The target is a DUF523 domain-containing protein from a Candidatus Bathyarchaeota archaeon.

Target sequence: MKPKVVISKCIEFDHSRWDGRIVSSEFVKRLNAYVDFEHVCPEVEIGLGVPRNPIRIVSTDGKLRLMQLTTDLDVTDKILSFTRSFLDSLPEVDGFILKSRSPTCAIKDAKVYLSKDQDVLRISKGPGFFGHTVLERFPLLAIEDEERLWNPRVGEDFMTKIFALAHSRKTKASDSSD

Starting binder sequence: QEESEEEEEEKRALREEIYWLVLELMMKYRDDPAMQEKFLIIMKAAKKMSLEDLKEVLEGLKGGNYEEVIDKYSKKYQ

The two are predicted to dock like this:
């Protein structure tokens, strides 16, 4: 009956390098005893490596592209292709915990820029390319980011939802003769 | 409206303990669907519980008499 939750791999990595103000990282560490986590890092999976040049979301004529700084590479199609393949191959899962502000993983707060080369110019915030696809495909699952989970009420709601979904999945698999 | 800020903070602390204890019990009873459903009712209702109810639920969960407490409060908040 363990819920299955996909988590951005960098959440654990970020917490190991930065003693932070991020309370939601302590929430994830504790939740790990009760949940089956599957880690994902779209940027590593498409071969950007560690370390790597940063990427950002750039808006040109209303079109959003994922651009790697300094190399001028457009990695949008690689990220989208990985995302489709990864999500198509997932078993049934109950939720997602995705890294806030990531141009790939964020669910709401990735920065959108007018230029890949200017750090101070941005026009909006929105989901990253992986996060956006998750929101589109799985509107009924529990989907959060580590920063929102710092709020105890959000954490309580997330826990309740993933366990309810996991329970429903198990009972429907055994009782779906109705 | 009728609850002080201190009471709300106490309720949050009690709910946190309840959630983690319930998760541990759900693992223990992972093969008992009826108990799983009762635990889920408690988790869903915890935000609506009075301070008195939260205290009784937590005490019952800690004391090992959780079947009686879970039955009572899952019915009350169902």

Every structure and binding outcome here comes from a computed prediction of the interface, not from a measurement.

Q: What happens to binding when the starting binder takes the substitution L25A?

A: It likely goes down, so the starting design remains the reference, the best so far. Position 25 is in the binder's first helix, and neither leucine nor alanine makes steady contact with the target there. The contacts don't explain the loss, though leucine may help support the binder's own fold.

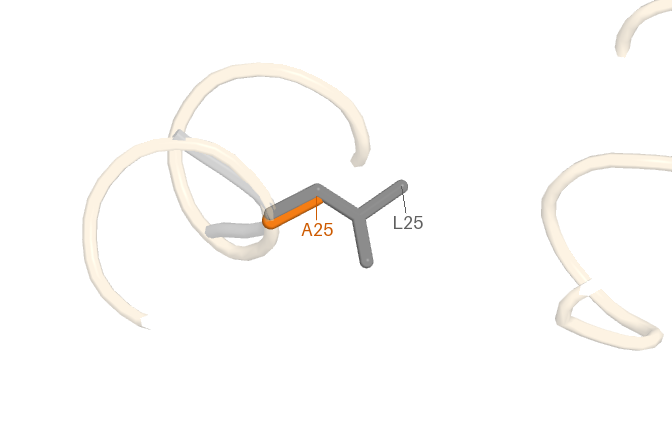
L25A on the binder, with the old side chain gray and the new one orange; target residues, blue in these close-ups, are too far away to be drawn here. Dashes in these pictures mark polar contacts in a single prediction; the text goes by what most predictions agree on, which may be fewer bonds.

Q: How does predicted binding fare with K47E?

A: It is greatly impaired, and the substitution is dropped. K47, in the binder's second helix, forms a salt bridge with the target's D157. With glutamate, the prediction cannot place the binder reliably. The likely cause is that reversing the charge turns an attraction into a repulsion.

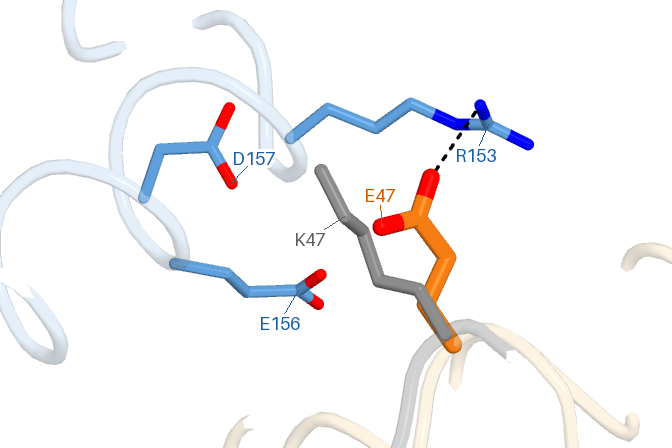
K47E, with the target's R153, E156 and D157.

Q: Is R30F harmful or helpful?

A: Very harmful, the prediction suggests, so arginine stays. The binder's R30 sits in the loop between the first two helices and makes a backbone hydrogen bond with the target's K170. The phenylalanine variant has no trustworthy bound structure. A backbone bond need not depend on the side chain, so the contact alone doesn't explain this; perhaps the aromatic ring disturbs the loop's shape.

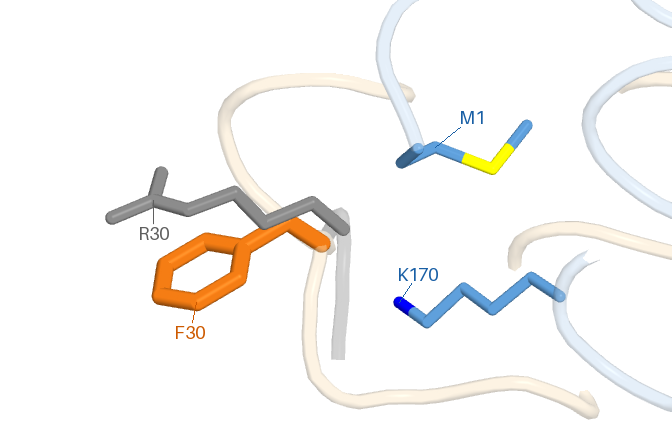
R30F on the binder, with the target's M1 and K170.

Q: What happens to binding in the K44N variant?

A: It is predicted to fall, and the reference is unchanged. The binder's K44, in the second helix, rests against the target's T160, whereas asparagine only grazes it. The neighbouring binder residue M43 also loses its contact with the target's M159. Lysine has a long hydrocarbon stem that can serve as a packing surface, and the shorter, polar asparagine probably cannot replace it.

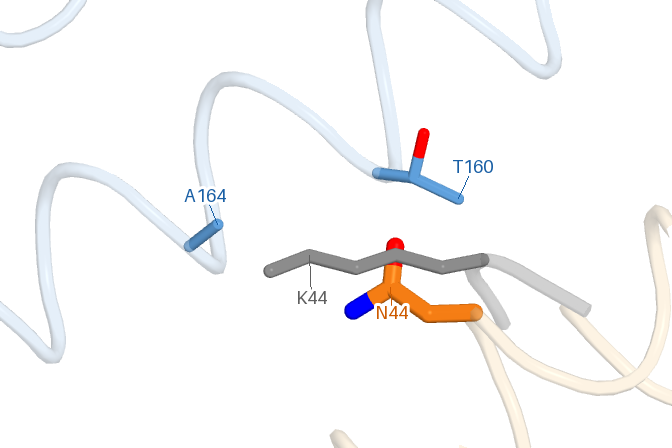
K44N, with the target's T160 and A164.

Q: How would you characterise the outcome of L23W?

A: Modelled binding is much weaker, so leucine is kept. From the first helix, the binder's L23 nestles against the target's aromatic Y34 and F163. With tryptophan, no dependable binding arrangement emerges. Both side chains are hydrophobic, which suggests that the large, rigid indole is simply a poor fit for the space.

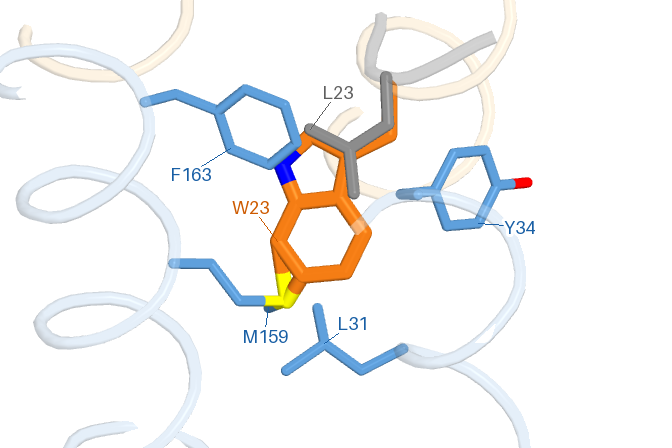
L23W, with the target's L31, Y34, M159 and F163.

Q: Does E37K hurt or help?

A: It hurts predicted binding and is not carried forward. The binder's E37, in the second helix, only brushes the target's H167, and lysine does the same. Farther off, the binder's W20 loses contact with the target's F27. That may contribute, but the local contacts offer little explanation.

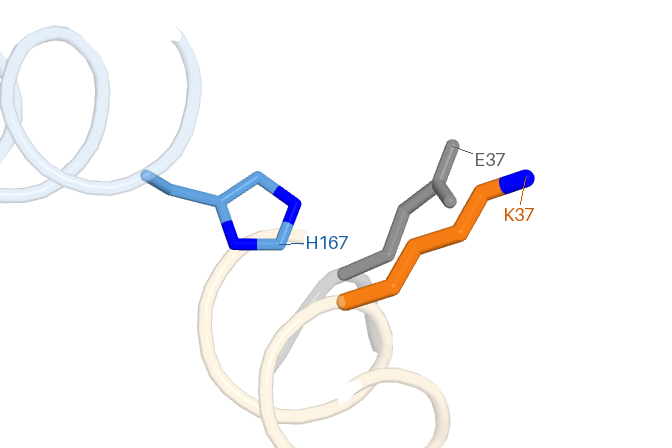
E37K, with the target's H167.

Q: What does M43F do to binding?

A: It likely lowers it, and methionine stays. The binder's M43, in the second helix, lies against the target's M159 and T160. Phenylalanine meets the target's W150 and P152 instead, and the binder shifts. The binder's Y19 loses the target's M159, its M26 loses the target's F163, and its R30 loses the backbone bond to the target's K170. A flexible methionine seems to fit where a stiff ring forces the interface to rearrange.

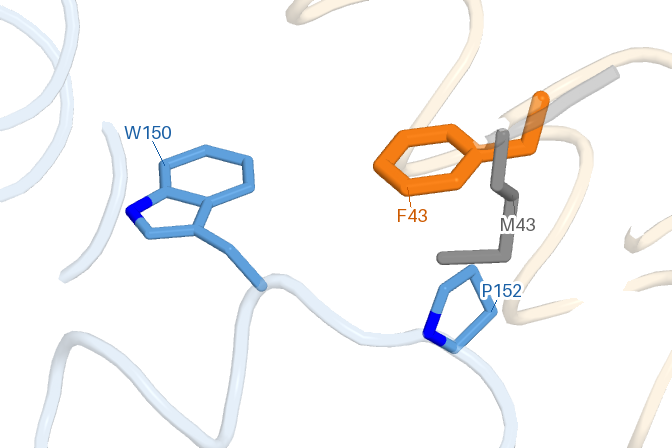
M43F, with the old binder laid onto the new pose and the target's W150 and P152 drawn.

Q: What is the binding outcome of R15N?

A: Severely impaired binding is predicted, so the reference holds. The binder's R15, in the first helix, forms a salt bridge with the target's E156. Asparagine is shorter and uncharged, and with it the binder's placement becomes uncertain. The charge pair probably helps anchor this end of the helix.

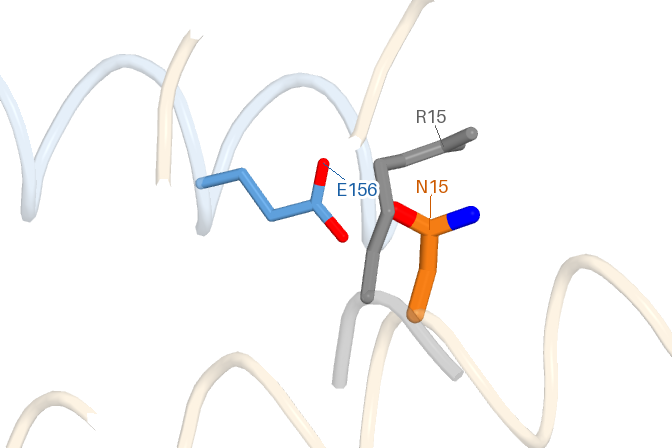
R15N, with the target's E156.

Q: Is Y19F harmful or helpful?

A: Very helpful, according to the prediction, and this variant becomes the reference. In the binder's first helix, tyrosine and phenylalanine both lie against the target's E156 and M159. Elsewhere, the binder's E37 now settles against the target's H167. The substitution removes only a hydroxyl group. Burying a hydroxyl without a good hydrogen-bond partner is costly, so a plain ring may suit this spot better, although the contacts don't establish that.

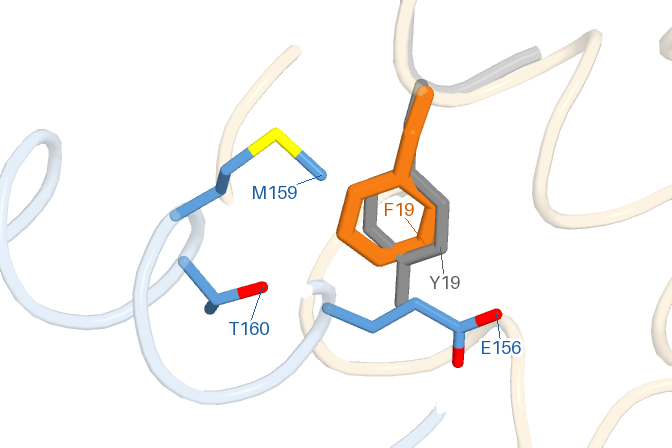
Y19F, with the target's E156, M159 and T160.

Q: What happens to binding when E37K is added to the Y19F reference?

A: It is expected to go down, and glutamate is retained. This time the binder's E37 starts in firm contact with the target's H167, and lysine reduces that to a glancing touch. A carboxylate can accept a hydrogen bond from histidine and attract it when it is protonated. Lysine can do neither, which may explain why it loses in both backgrounds.

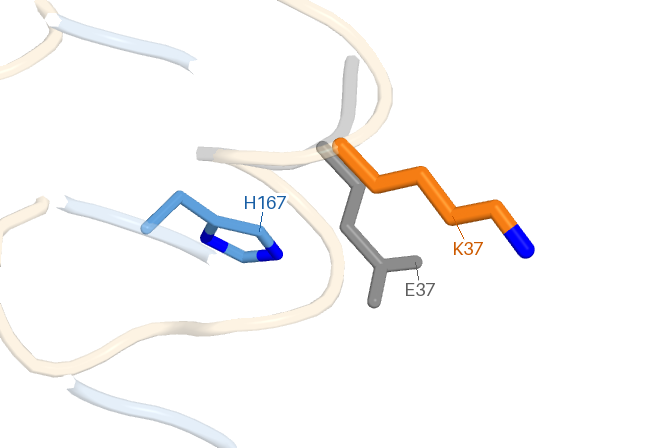
E37K in the Y19F background, with the target's H167.

Q: How does predicted binding fare with K47R?

A: It improves, and the reference now carries both Y19F and K47R. Lysine at binder position 47 pairs with the target's D157 alone. Arginine keeps that salt bridge, adds one to the target's E156 and leans on the target's R153. Its broad guanidinium group can engage neighbouring acids, which apparently outweighs bringing a positive charge close to R153. Together with K47E, this points to a site that favors a basic side chain.

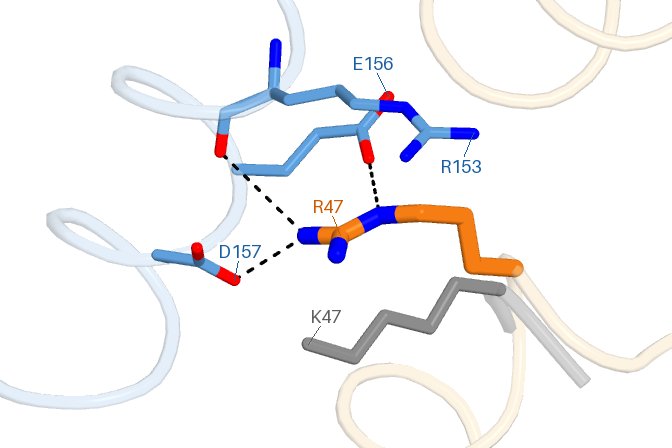
K47R, with the target's R153, E156 and D157.

Q: Does W20Y hurt or help?

A: It hurts predicted binding badly, so tryptophan stays. The binder's W20, in the first helix, spreads across the target's F27, R30, L31, Y34 and M159. The smaller tyrosine no longer reaches F27 or L31. The binder's E37 also loses the target's H167, and its M43 loses the target's M159.

There are gains: the binder's E16 forms a salt bridge with the target's R30, and its E24 touches and hydrogen-bonds to the target's Y34. These largely polar additions seem unable to make up for the hydrophobic surface that tryptophan covers.

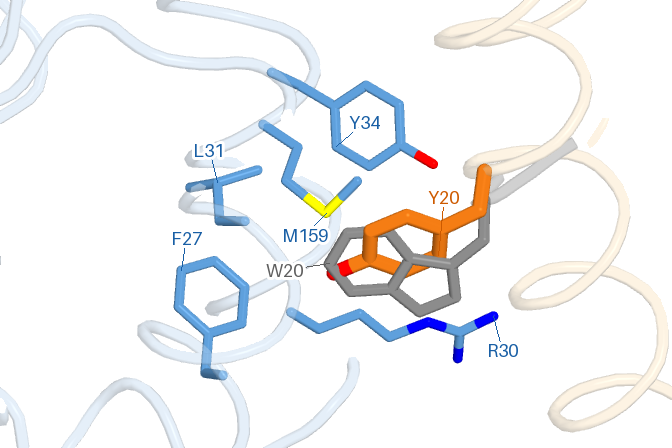
W20Y, with the target's F27, R30, L31, Y34 and M159.

Q: What happens to binding in the E37D variant?

A: It likely stays about the same, and the reference keeps glutamate. In the current reference, the binder's E37 both rests on the target's H167 and hydrogen-bonds to it. The shorter aspartate gives up the packing but keeps the bond. Given the results with lysine, the acidic group appears to matter more than the length of the side chain.

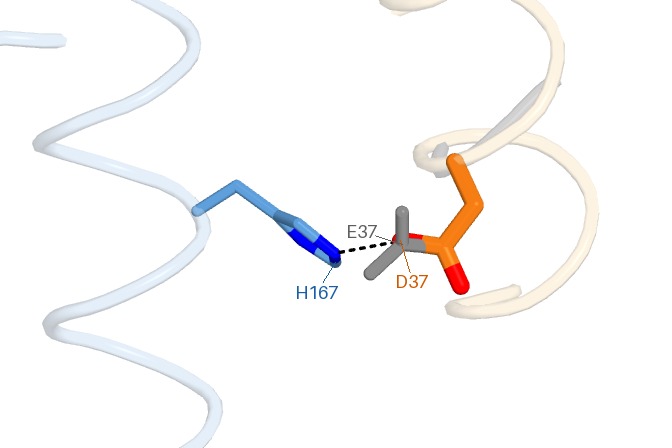
E37D, with the target's H167.

Q: How would you characterise the outcome of L23E?

A: Computed binding is far weaker, and the substitution is discarded. The binder's L23 sits against the target's Y34 and F163. With glutamate, the binder adopts a different pose, in which E23 contacts the target's R101 and forms a salt bridge with it. Burying a charge against aromatic rings is probably too costly, and the new ion pair does not appear to compensate for leaving the original arrangement.

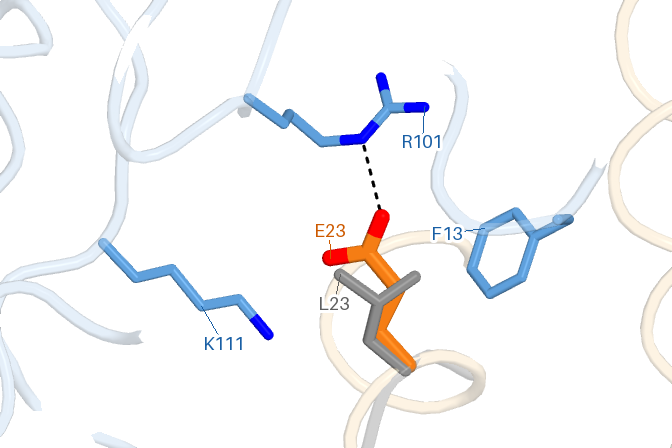
L23E, with the old binder laid onto the new pose and the target's F13, R101 and K111 drawn.

Q: Is L23W harmful or helpful alongside Y19F and K47R?

A: Very harmful, as modelled, and the reference is unchanged. Tryptophan again replaces the leucine that meets the target's Y34 and F163, and again the binder cannot be placed with any certainty. Taken with L23E, this suggests that the position needs both hydrophobicity and moderate size.

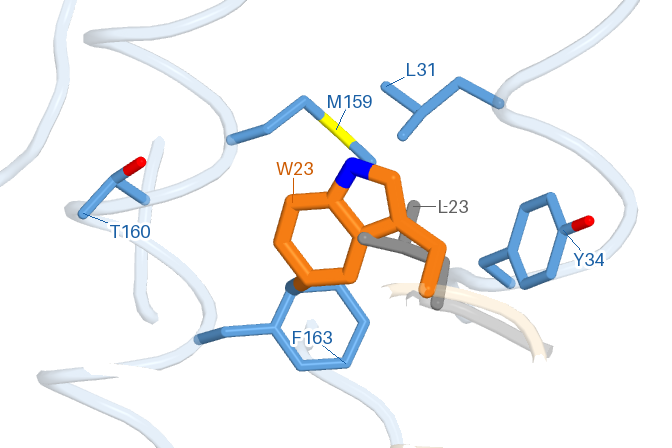
L23W in the Y19F and K47R background, with the target's L31, Y34, M159, T160 and F163.

The best design overall is the starting binder with Y19F and K47R. It is predicted to bind far better than the start, and its interface is modelled with confidence.

Final binder sequence: QEESEEEEEEKRALREEIFWLVLELMMKYRDDPAMQEKFLIIMKAARKMSLEDLKEVLEGLKGGNYEEVIDKYSKKYQ

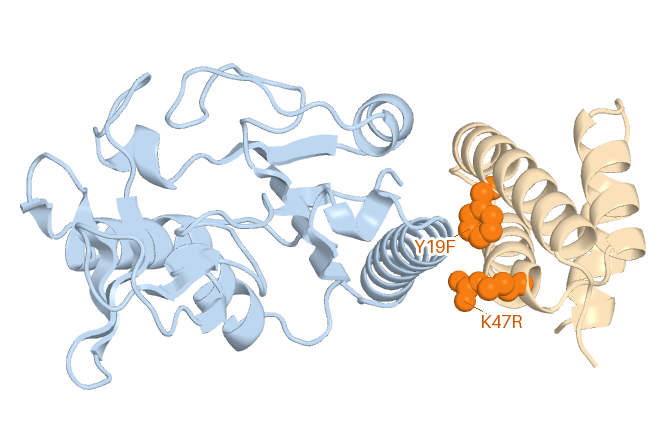
The whole final complex, with the target pale blue, the binder pale orange and the substituted side chains F19 and R47 as orange spheres.

Against this target, the predictions favor a closely fitted hydrophobic centre. On the binder, that means phenylalanine at 19 against the target's E156 and M159, tryptophan at 20 across the patch around the target's F27, L31 and Y34, leucine at 23 against the target's Y34 and F163, and flexible methionine at 43 on the target's M159 and T160. The binder's M26, M27 and L40 extend this surface, though no trial varies them.

Around that centre, the predictions favor arginines at binder positions 15 and 47 for the target's acidic E156 and D157, an acid at 37 for the target's H167, and a long side chain such as lysine at 44 for the target's T160. They also favor keeping the binder's R30, in the loop that meets the target's K170, and its L25, despite the lack of steady contact. The changes they disfavor are a bulky ring or an acid at 23, a ring at 30 or 43, a smaller ring at 20, lysine at 37, and loss of the positive charge at 15 or 47.